# Mutating a Minibinder Against a Bacterial Nucleotidyltransferase Domain-Containing Protein

The target is a nucleotidyltransferase domain-containing protein from bacteria.

Target sequence: MSSSSLVPDSPFRVDIAKPVPKRVIRALAKLIAEKFDPDKIVLFGSHAYGRPTPWSDVDLLVVMETPKDPLEHALEIRMALPPRSFGLDLLVRSQTEIERRIIIHDWFLIEITTKGKVLYERNNGRVGVQGRKRLRHRPSSNGKKRKRTAHH

Starting binder: MSREELERKLDAQAEVFRRFVFEALGELGVPEEERERLVDGVVDKARRKIKGRPDMTLPDKLELFFNVATDVFQAIDPEKSREVVERLKALQ

The two are predicted to dock like this:
């Protein structure tokens, strides 16, 4: 890296003297969720239940169907993300594999699933009759809309 | 497999991994004098993460090394890193 300030702006370039802010972590999870539609994304490690430092990776478990090799899925996700100033430890696992690992006492996955912080979970249609109990917040729009703003 | 055999197998895999990362950094344009330091950094970070997770299987450890190295390659050259990472994956 020889040039001075040629790095493009990104919402994922943060102050490297501080731990990654929670809002940035949530934005990263939202982007992954939008692009890959996983079942769930869980934050683990120091940012979830430890004491993060400025050098701490963001640690994410992405729960989704894995018809390919898990490393291939993780690579696809990594390559779709914009540049970032922090490390990302990304694990992709199917729900079935997670359940099997828990049955055989994989302490790492047990810790993630018991102490981890769920950043995203797909709404699978298990809303109540009116669909209001989920976090799907009904926008308070009165409309709006629609106006693409007048061209100006 | 005895503990000694497992440790020797892990050491052999780690050496292959270090050599791969060193050569990959060269392909990404890292000057030779910086490559060894970056390789050491990748290995040290992976070992610290493994130390915090004492019951990892060998495949889990290799996946962790893959993640740490891939982060570094992407930070250096996001566009060229794809080919390098695909070759690293093939070592698994």
């Amino acid at each position: 890296m020889s040039s001075s300030s040629l790095v493009p702006d990104s919402p994922f370039r943060v102050d490297i003297a501080k731990p990654v802010p929670k809002r940035v972590i949530r934005a990263l999870a939202k982007l992954i969720a939008e692009k890959f539609d996983p079942d769930k994304i869980v934050l683990f490690g120091s940012h979830a239940y430890g004491r993060p430092t400025p050098w701490s990776d963001v640690d994410l478990l992405v729960v989704m169907e894995t018809p390919k090799d898990p490393l291939e899925h993780a690579l696809e996700i990594r390559m779709a993300l914009p540049p970032r100033s922090f490390g990302l430890d990304l694990l992709v696992r199917s729900q079935t594999e997670i359940e099997r690992r828990i049955i055989i006492h994989d302490w790492f996955l047990i810790e993630i699933t018991t102490k981890g912080k769920v950043l995203y979970e797909r709404n699978n249609g298990r809303v109540g009759v009116q669909g209001r109990k989920r976090l799907r917040h009904r926008p308070s729009s009165n409309g709006k809309k629609r106006k693409r703003t007048a061209h100006h | 497999m005895s503990r000694e055999e497992l440790e020797r197998k892990l050491d052999a895999q780690a050496e292959v991994f270090r050599r791969f990362v060193f050569e990959a950094l060269g392909e990404l344009g890292v000057p030779e004098e910086e490559r060894e330091r970056l390789v050491d950094g990748v290995v040290d970070k992976a070992r610290r993460k493994i130390k915090g997770r004492p019951d990892m299987t060998l495949p889990d450890k290799l996946e962790l090394f893959f993640n740490v190295a891939t982060d570094v390659f992407q930070a250096i050259d996001p566009e060229k890193s794809r080919e390098v990472v695909e070759r690293l994956k093939a070592l698994q």

All structures and binding effects described here come from computation rather than measurement.

## Step 1. Asp71Gln + Ser81Phe + Lys89Asn

The starting binder is the current lead. Its Asp71 forms salt bridges with target Arg78 and Arg84, Ser81 grazes target Met79, and Lys89 pairs with target Asp69 and Glu72. Of the lead and this variant, the better predicted binder is the lead.

Phe81 rests against target Met79, but Gln71 and Asn89 give up the salt bridges, and nearby hydrogen bonds to target Arg78 disappear. The added nonpolar contact probably cannot repay these losses.

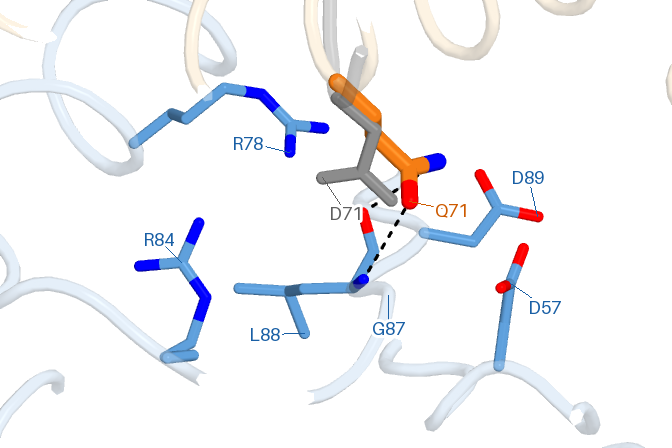
Asp71Gln near target Arg78 and Arg84, with the old side chain gray, the new one orange and target residues blue. Only one of the repeated predictions is pictured each time, with dashes for its possible hydrogen bonds; a bond that most other predictions lack is treated as absent in the text.

## Step 2. Lys49Arg + Asn67Asp + Lys89Tyr

Binder Lys49 bridges target Asp57, Asp59 and Asp89, while Asn67 hydrogen-bonds to target Arg78 and the Leu90 backbone. Lys89 holds its acidic partners. Here the mutations lower predicted binding.

The binder shifts, Arg49 loses target Asp59, and Tyr89 trades salt bridges for contact with target Leu75. Asp67 pairs with target Arg78 but loses the backbone bond and lies near target Asp89, which may repel it.

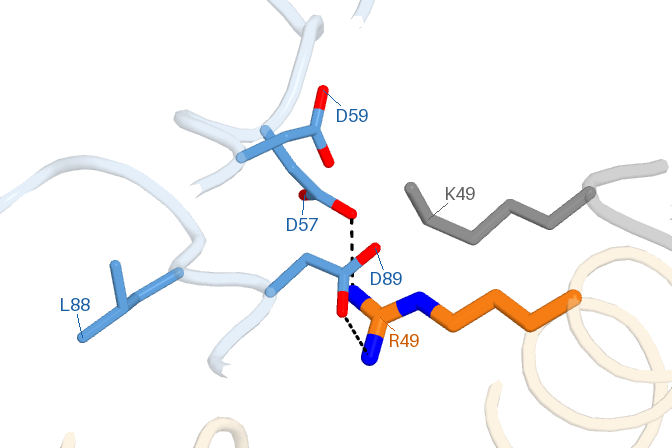
Lys49Arg beside target Asp57, Asp59 and Asp89.

## Step 3. Arg53Leu + Phe66Leu + Arg82Asn

Arg53, in a binder loop, lies against target Phe108. On the binder's helices, Phe66 meets target Leu71 and Arg82 meets target Met79. This variant's engagement with the target likely fades sharply.

Leu53 moves to target Phe44, the other mutated residues keep their partners, and binder Met56 and Asp60 reach target Phe108. These contacts do not explain so large a decline.

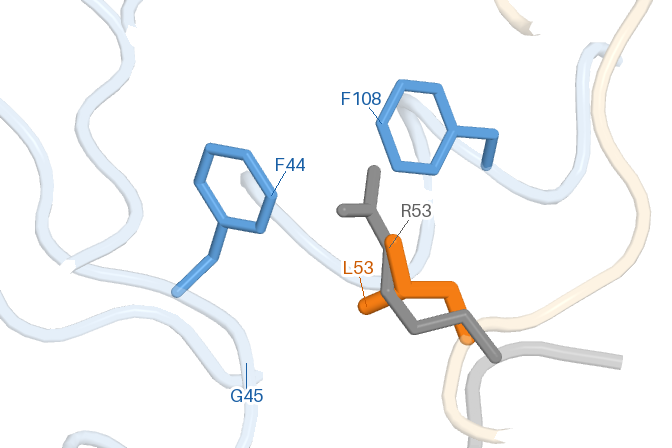
Arg53Leu near target Phe44, Gly45 and Phe108, with the old binder laid onto the new pose.

## Step 4. Arg53Lys + Asp60Ser + Lys89Glu

Binder Arg53 touches target Phe108, Asp60 bridges target Arg93 and Arg101, and Lys89 bridges target Asp69 and Glu72. The combination likely disfavors complex formation strongly.

Lys53 keeps its contact, but Ser60 scarcely reaches target Arg93, and Glu89 sets an acid beside acids. Broken charge pairing at separate sites is the probable cause.

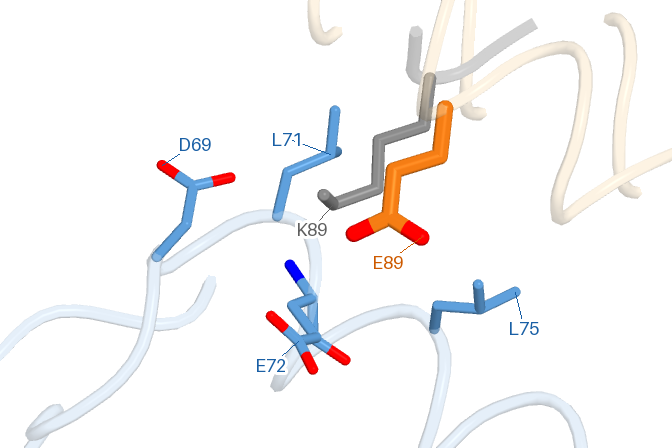
Lys89Glu beside target Asp69, Leu71 and Glu72.

## Step 5. Arg53Glu + Asp71Lys + Glu86Asp

Binder Arg53 rests on target Phe108, Asp71 pairs with target Arg78 and Arg84, and Glu86 lies near target Glu72. Predicted affinity after these mutations stands far below that of the current lead.

No reliable bound arrangement emerges. Lys71 would face the target's arginines, making repulsion plausible, although its effect is not isolated.

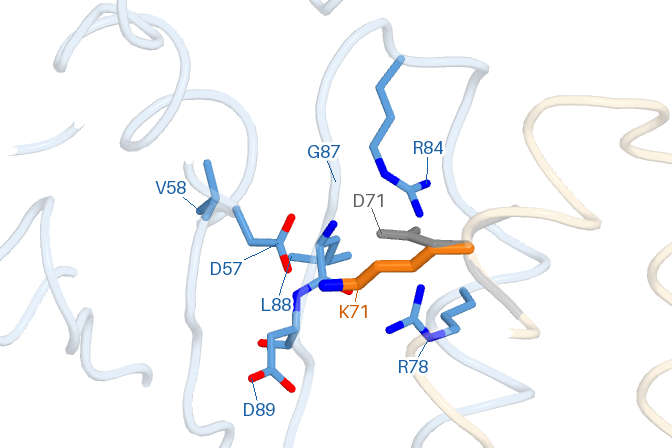
Asp71Lys near target Arg78 and Arg84, with the variant laid onto the earlier design's pose.

## Step 6. Asp60Arg + Glu63Trp + Glu86Asp

Binder Asp60 and Glu63 both pair with target Arg93, and Glu86 neighbors target Glu72. Between the current lead and this variant, the lead is predicted to bind much better.

Trp63 keeps only a contact with target Leu71, and Asp86 finds no lasting partner. Target Arg93 loses its acidic partners and faces binder Arg60 instead, probably a costly exchange.

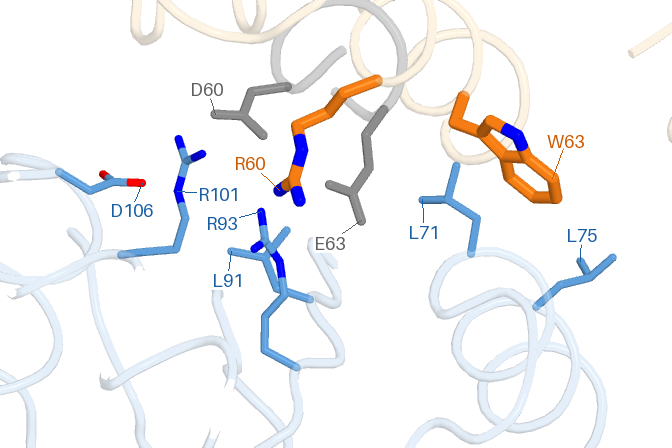
Glu63Trp and Asp60Arg near target Leu71, Arg93 and Arg101.

## Step 7. Lys49Met + Glu63Arg + Asn67Ile

Binder Lys49 engages the target's aspartate cluster, Glu63 pairs with target Arg93, and Asn67 bonds to target Arg78 and Leu90. Here the mutations greatly lower modelled binding.

The variant cannot be placed with confidence. Methionine and isoleucine cannot reproduce those polar interactions, and Arg63 may repel target Arg93, so each mutation could contribute.

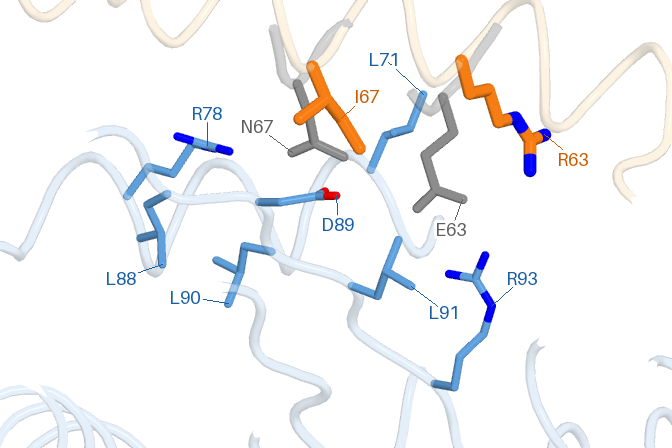
Asn67Ile and Glu63Arg near target Arg78, Leu90 and Arg93, with the variant laid onto the earlier design's pose.

## Step 8. Lys49Arg + Ser81Trp + Val85Arg

Binder Lys49 sits among the target's aspartates, Ser81 brushes target Met79, and Val85 contacts target Leu75. The variant's engagement likely weakens severely.

Its position on the target is uncertain, leaving no contacts to interpret. Added bulk and charge beside the target's nonpolar Leu75 and Met79 are one possible cause.

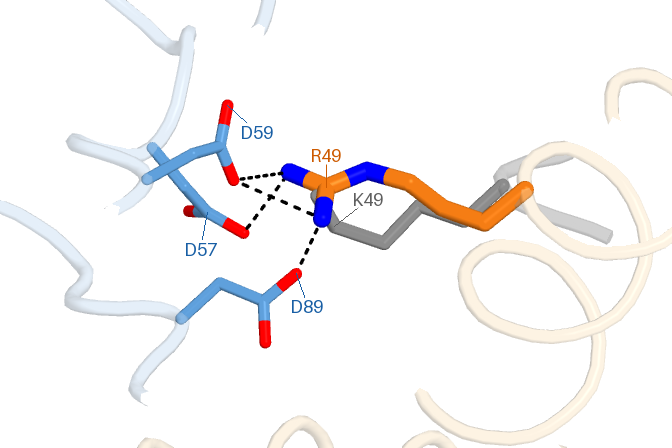
Lys49Arg with target Asp57, Asp59 and Asp89.

## Step 9. Lys49His + Arg53Leu + Lys89Asn

Both binder lysines form salt bridges with target acids, while Arg53 contacts target Phe108. These mutations likely disfavor complex formation.

His49 hydrogen-bonds to target Asp59 and Asp89, Leu53 meets target Phe44, and Asn89 touches target Leu71. Binder Pro54 and Met56 reach target Phe108, but this packing apparently fails to replace the lost ion pairs.

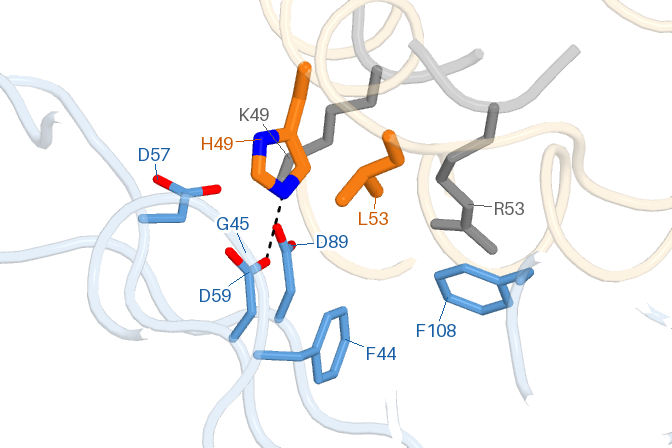
Lys49His and Arg53Leu near target Phe44, Asp59, Asp89 and Phe108.

## Step 10. Glu63Trp + Thr70Asp + Glu86Met

Binder Glu63 bridges target Arg93, Thr70 just reaches target Arg78, and Glu86 sits near target Glu72. Computed affinity after the change stands below that of the current lead.

Trp63 nestles among target Leu71, Ala74, Leu90 and Leu91, Asp70 pairs with target Arg78, and Met86 meets target Leu75. Losing the Glu63 salt bridge may outweigh these gains, consistent with steps 6 and 7.

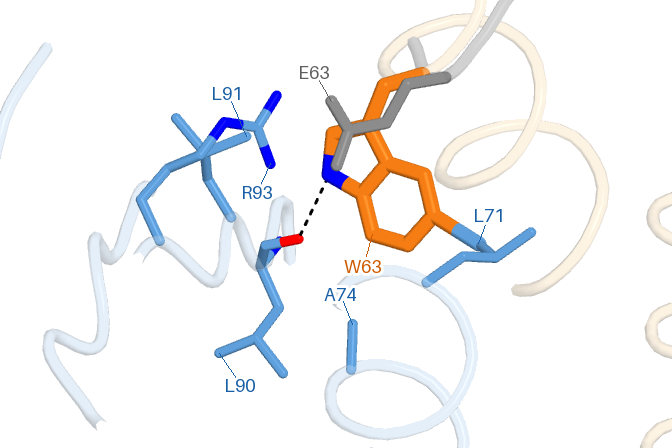
Glu63Trp among target Leu71, Ala74, Leu90, Leu91 and Arg93.

## Step 11. Asp60Tyr + Phe66Leu + Val85Ile

Binder Asp60 pairs with target Arg93 and Arg101, while Phe66 and Val85 touch target Leu71 and Leu75, respectively. Of the two designs, the current lead is the better predicted binder.

Leu66 and Ile85 retain their partners, and Tyr60 lies against target Leu91 and Phe108. As in step 10, aromatic packing seems a poor substitute for an acid facing target Arg93.

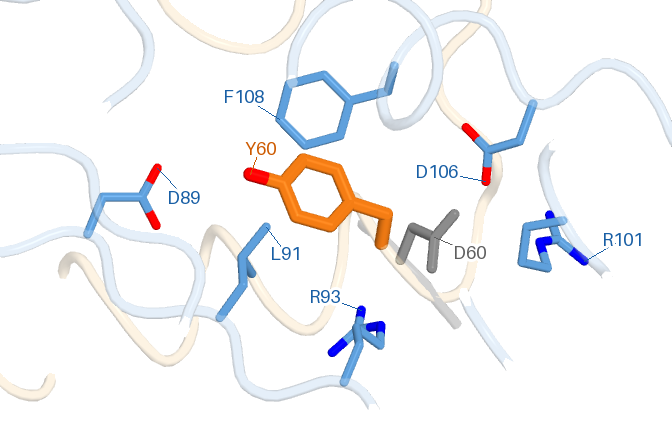
Asp60Tyr near target Leu91, Arg93, Arg101 and Phe108.

## Step 12. Arg53Phe + Phe66Met + Thr70Glu

Binder Arg53 contacts target Phe108, Phe66 contacts target Leu71, and Thr70 grazes target Arg78. Here the mutations raise predicted binding, and all three pass into the new lead.

Phe53 spans target Phe44, Gly45 and Phe108, and binder Asp55 and Met56 join it on Phe108, with Asp55 also touching target Trp107. Glu70 forms a salt bridge with target Arg78, while Met66 has no stable contact. Better loop packing and the new ion pair may both help, since the binder keeps its existing acids, but their shares cannot be separated.

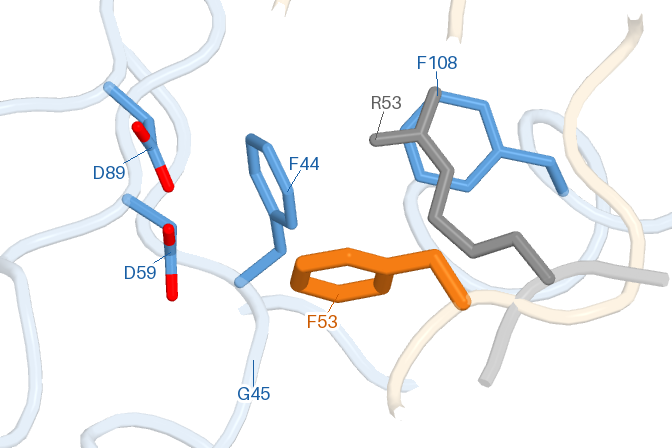
Arg53Phe with target Phe44, Gly45 and Phe108.

## Step 13. Arg82Asp + Val85Ser + Glu86Trp

In the new lead, all three binder residues touch target Leu75, and Arg82 also reaches target Glu76 and Met79. The variant's engagement likely fades.

Trp86 spreads along this target helix and Ser85 keeps its partner, but Asp82 retains only target Met79. Binder Gln74 also loses its hydrogen bonds to target Arg78. These losses may outweigh what tryptophan adds.

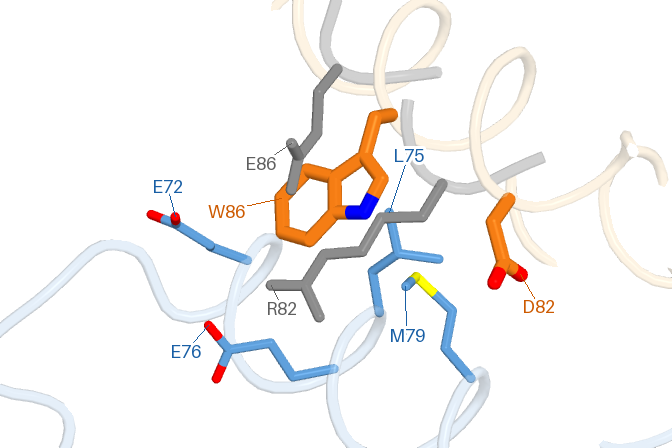
Glu86Trp and Arg82Asp beside target Glu72, Leu75, Glu76 and Met79.

## Step 14. Glu23Asp + Asn67Thr + Glu70Thr

Binder Glu23 has no lasting target contact. Asn67 bonds to target Arg78 and the Leu90 backbone, and Glu70 pairs with the same arginine. The combination likely disfavors complex formation by a wide margin.

Asp23 remains unengaged, Thr67 merely touches target Asp89, and Thr70 skims target Leu75 and Arg78. Threonine is probably too short to sustain the polar network at either site.

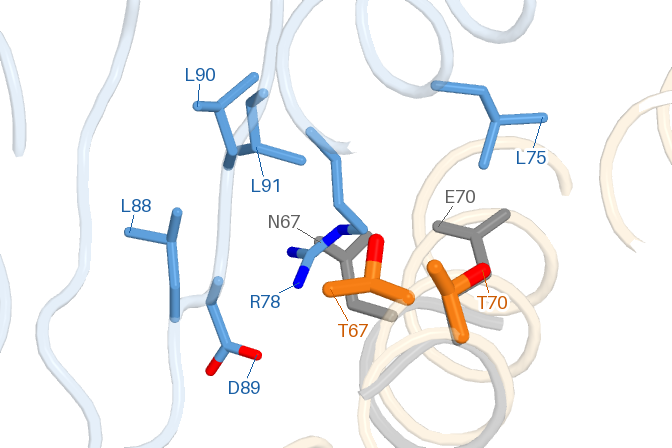
Asn67Thr and Glu70Thr near target Arg78, Asp89 and Leu90.

## Step 15. Phe53Asn + Asp55Asn + Glu86Ile

Binder Phe53 covers target Phe44, Gly45 and Phe108, Asp55 meets target Trp107 and Phe108, and Glu86 touches target Leu75. Expected affinity afterward stands far below that of the current lead.

The binder shifts, Asn53 loses contact, and Ile86 only grazes target Leu75, though Asn55 gains a backbone hydrogen bond to target Phe108. Removing the ring from this aromatic patch is a likely cause.

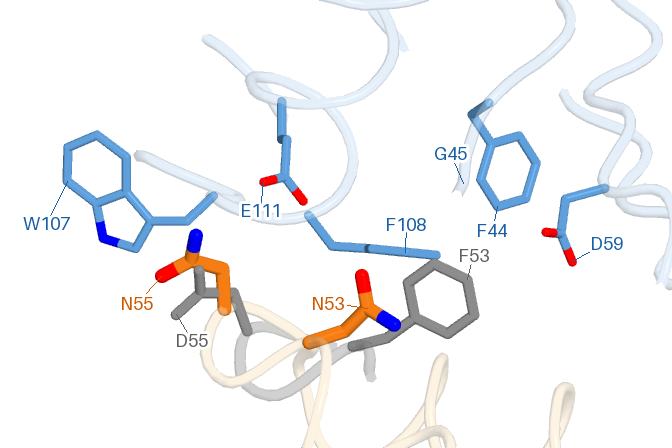
Asp55Asn and Phe53Asn near target Phe44, Gly45, Trp107 and Phe108.

## Step 16. Glu23Asp + Gln74Phe + Val84Leu

Binder Gln74 hydrogen-bonds to target Arg78 and Arg84 and touches target Met79, while Glu23 and Val84 make no persistent contact. Of the current lead and this variant, the better predicted binder is the variant, which becomes the lead with all three mutations.

Phe74 gives up the hydrogen bonds and lies across target Leu75, Arg78 and Met79. Because Asp23 and Leu84 remain unengaged, covering this largely nonpolar surface is the likeliest benefit, though no variant tests it alone.

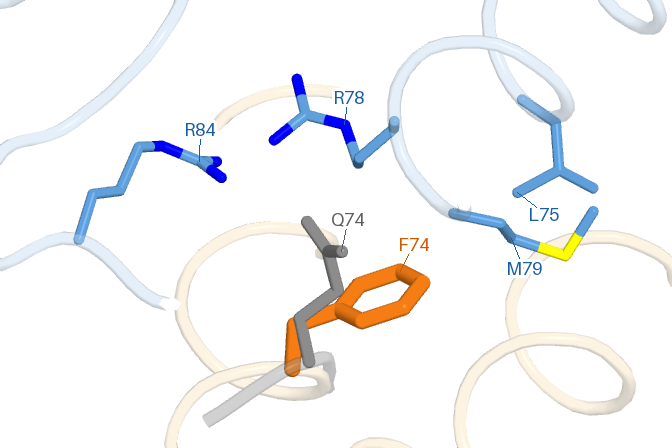
Gln74Phe with target Leu75, Arg78, Met79 and Arg84.

## Step 17. Leu10Val + Glu86Arg + Arg87Glu

Binder Glu86 now only brushes target Leu75, and Leu10 and Arg87 have no regular target partners. Here the mutations keep predicted binding about steady, and the current lead is retained.

Arg86 forms a salt bridge with target Glu72, while Val10 and Glu87 stay unengaged. An ion pair at the rim may add little because water competes for both charges.

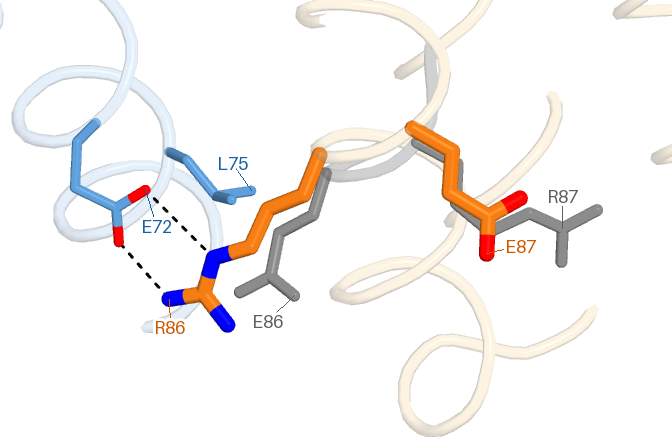
Glu86Arg and Arg87Glu with target Glu72 and Leu75.

## The resulting design

The best design is the lead from step 16, carrying Glu23Asp + Arg53Phe + Phe66Met + Thr70Glu + Gln74Phe + Val84Leu. It is predicted to bind far better than the starting binder, through a confidently modelled interface.

Final binder: MSREELERKLDAQAEVFRRFVFDALGELGVPEEERERLVDGVVDKARRKIKGFPDMTLPDKLELFMNVAEDVFFAIDPEKSRELVERLKALQ

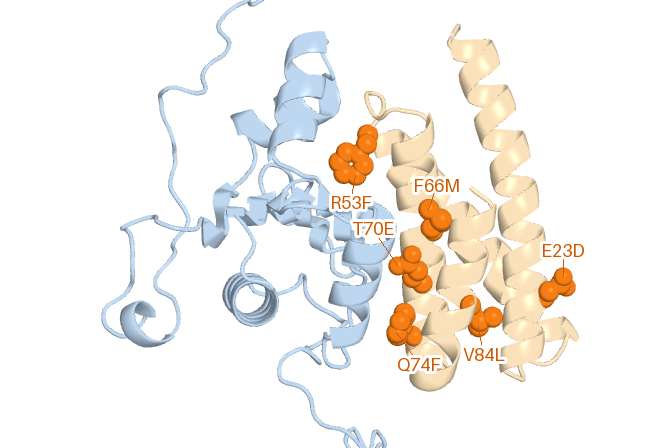
The final complex, with the target pale blue, the binder pale orange and side chains that differ from the start as orange spheres.

## What this target wants from a binder

The predictions favor an acidic face on the binder's third helix: Asp60 and Glu63 toward target Arg93, and Glu70 and Asp71 toward target Arg78, with target Arg101 and Arg84 as further partners. Between these pairs, the neutral amide of binder Asn67 bonds to the target's Leu90 backbone. Lysine is preferred at binder position 49, facing the target's aspartates.

Aromatic rings appear most useful at binder position 53, against target Phe44 and Phe108, and position 74, against target Leu75 and Met79. Both preferences are inferred from mutations made in groups.

The predictions argue against reversing paired charges, shortening binder residues 67 and 70, or trading the central acids for bulky rings, even when the replacement touches more of the target.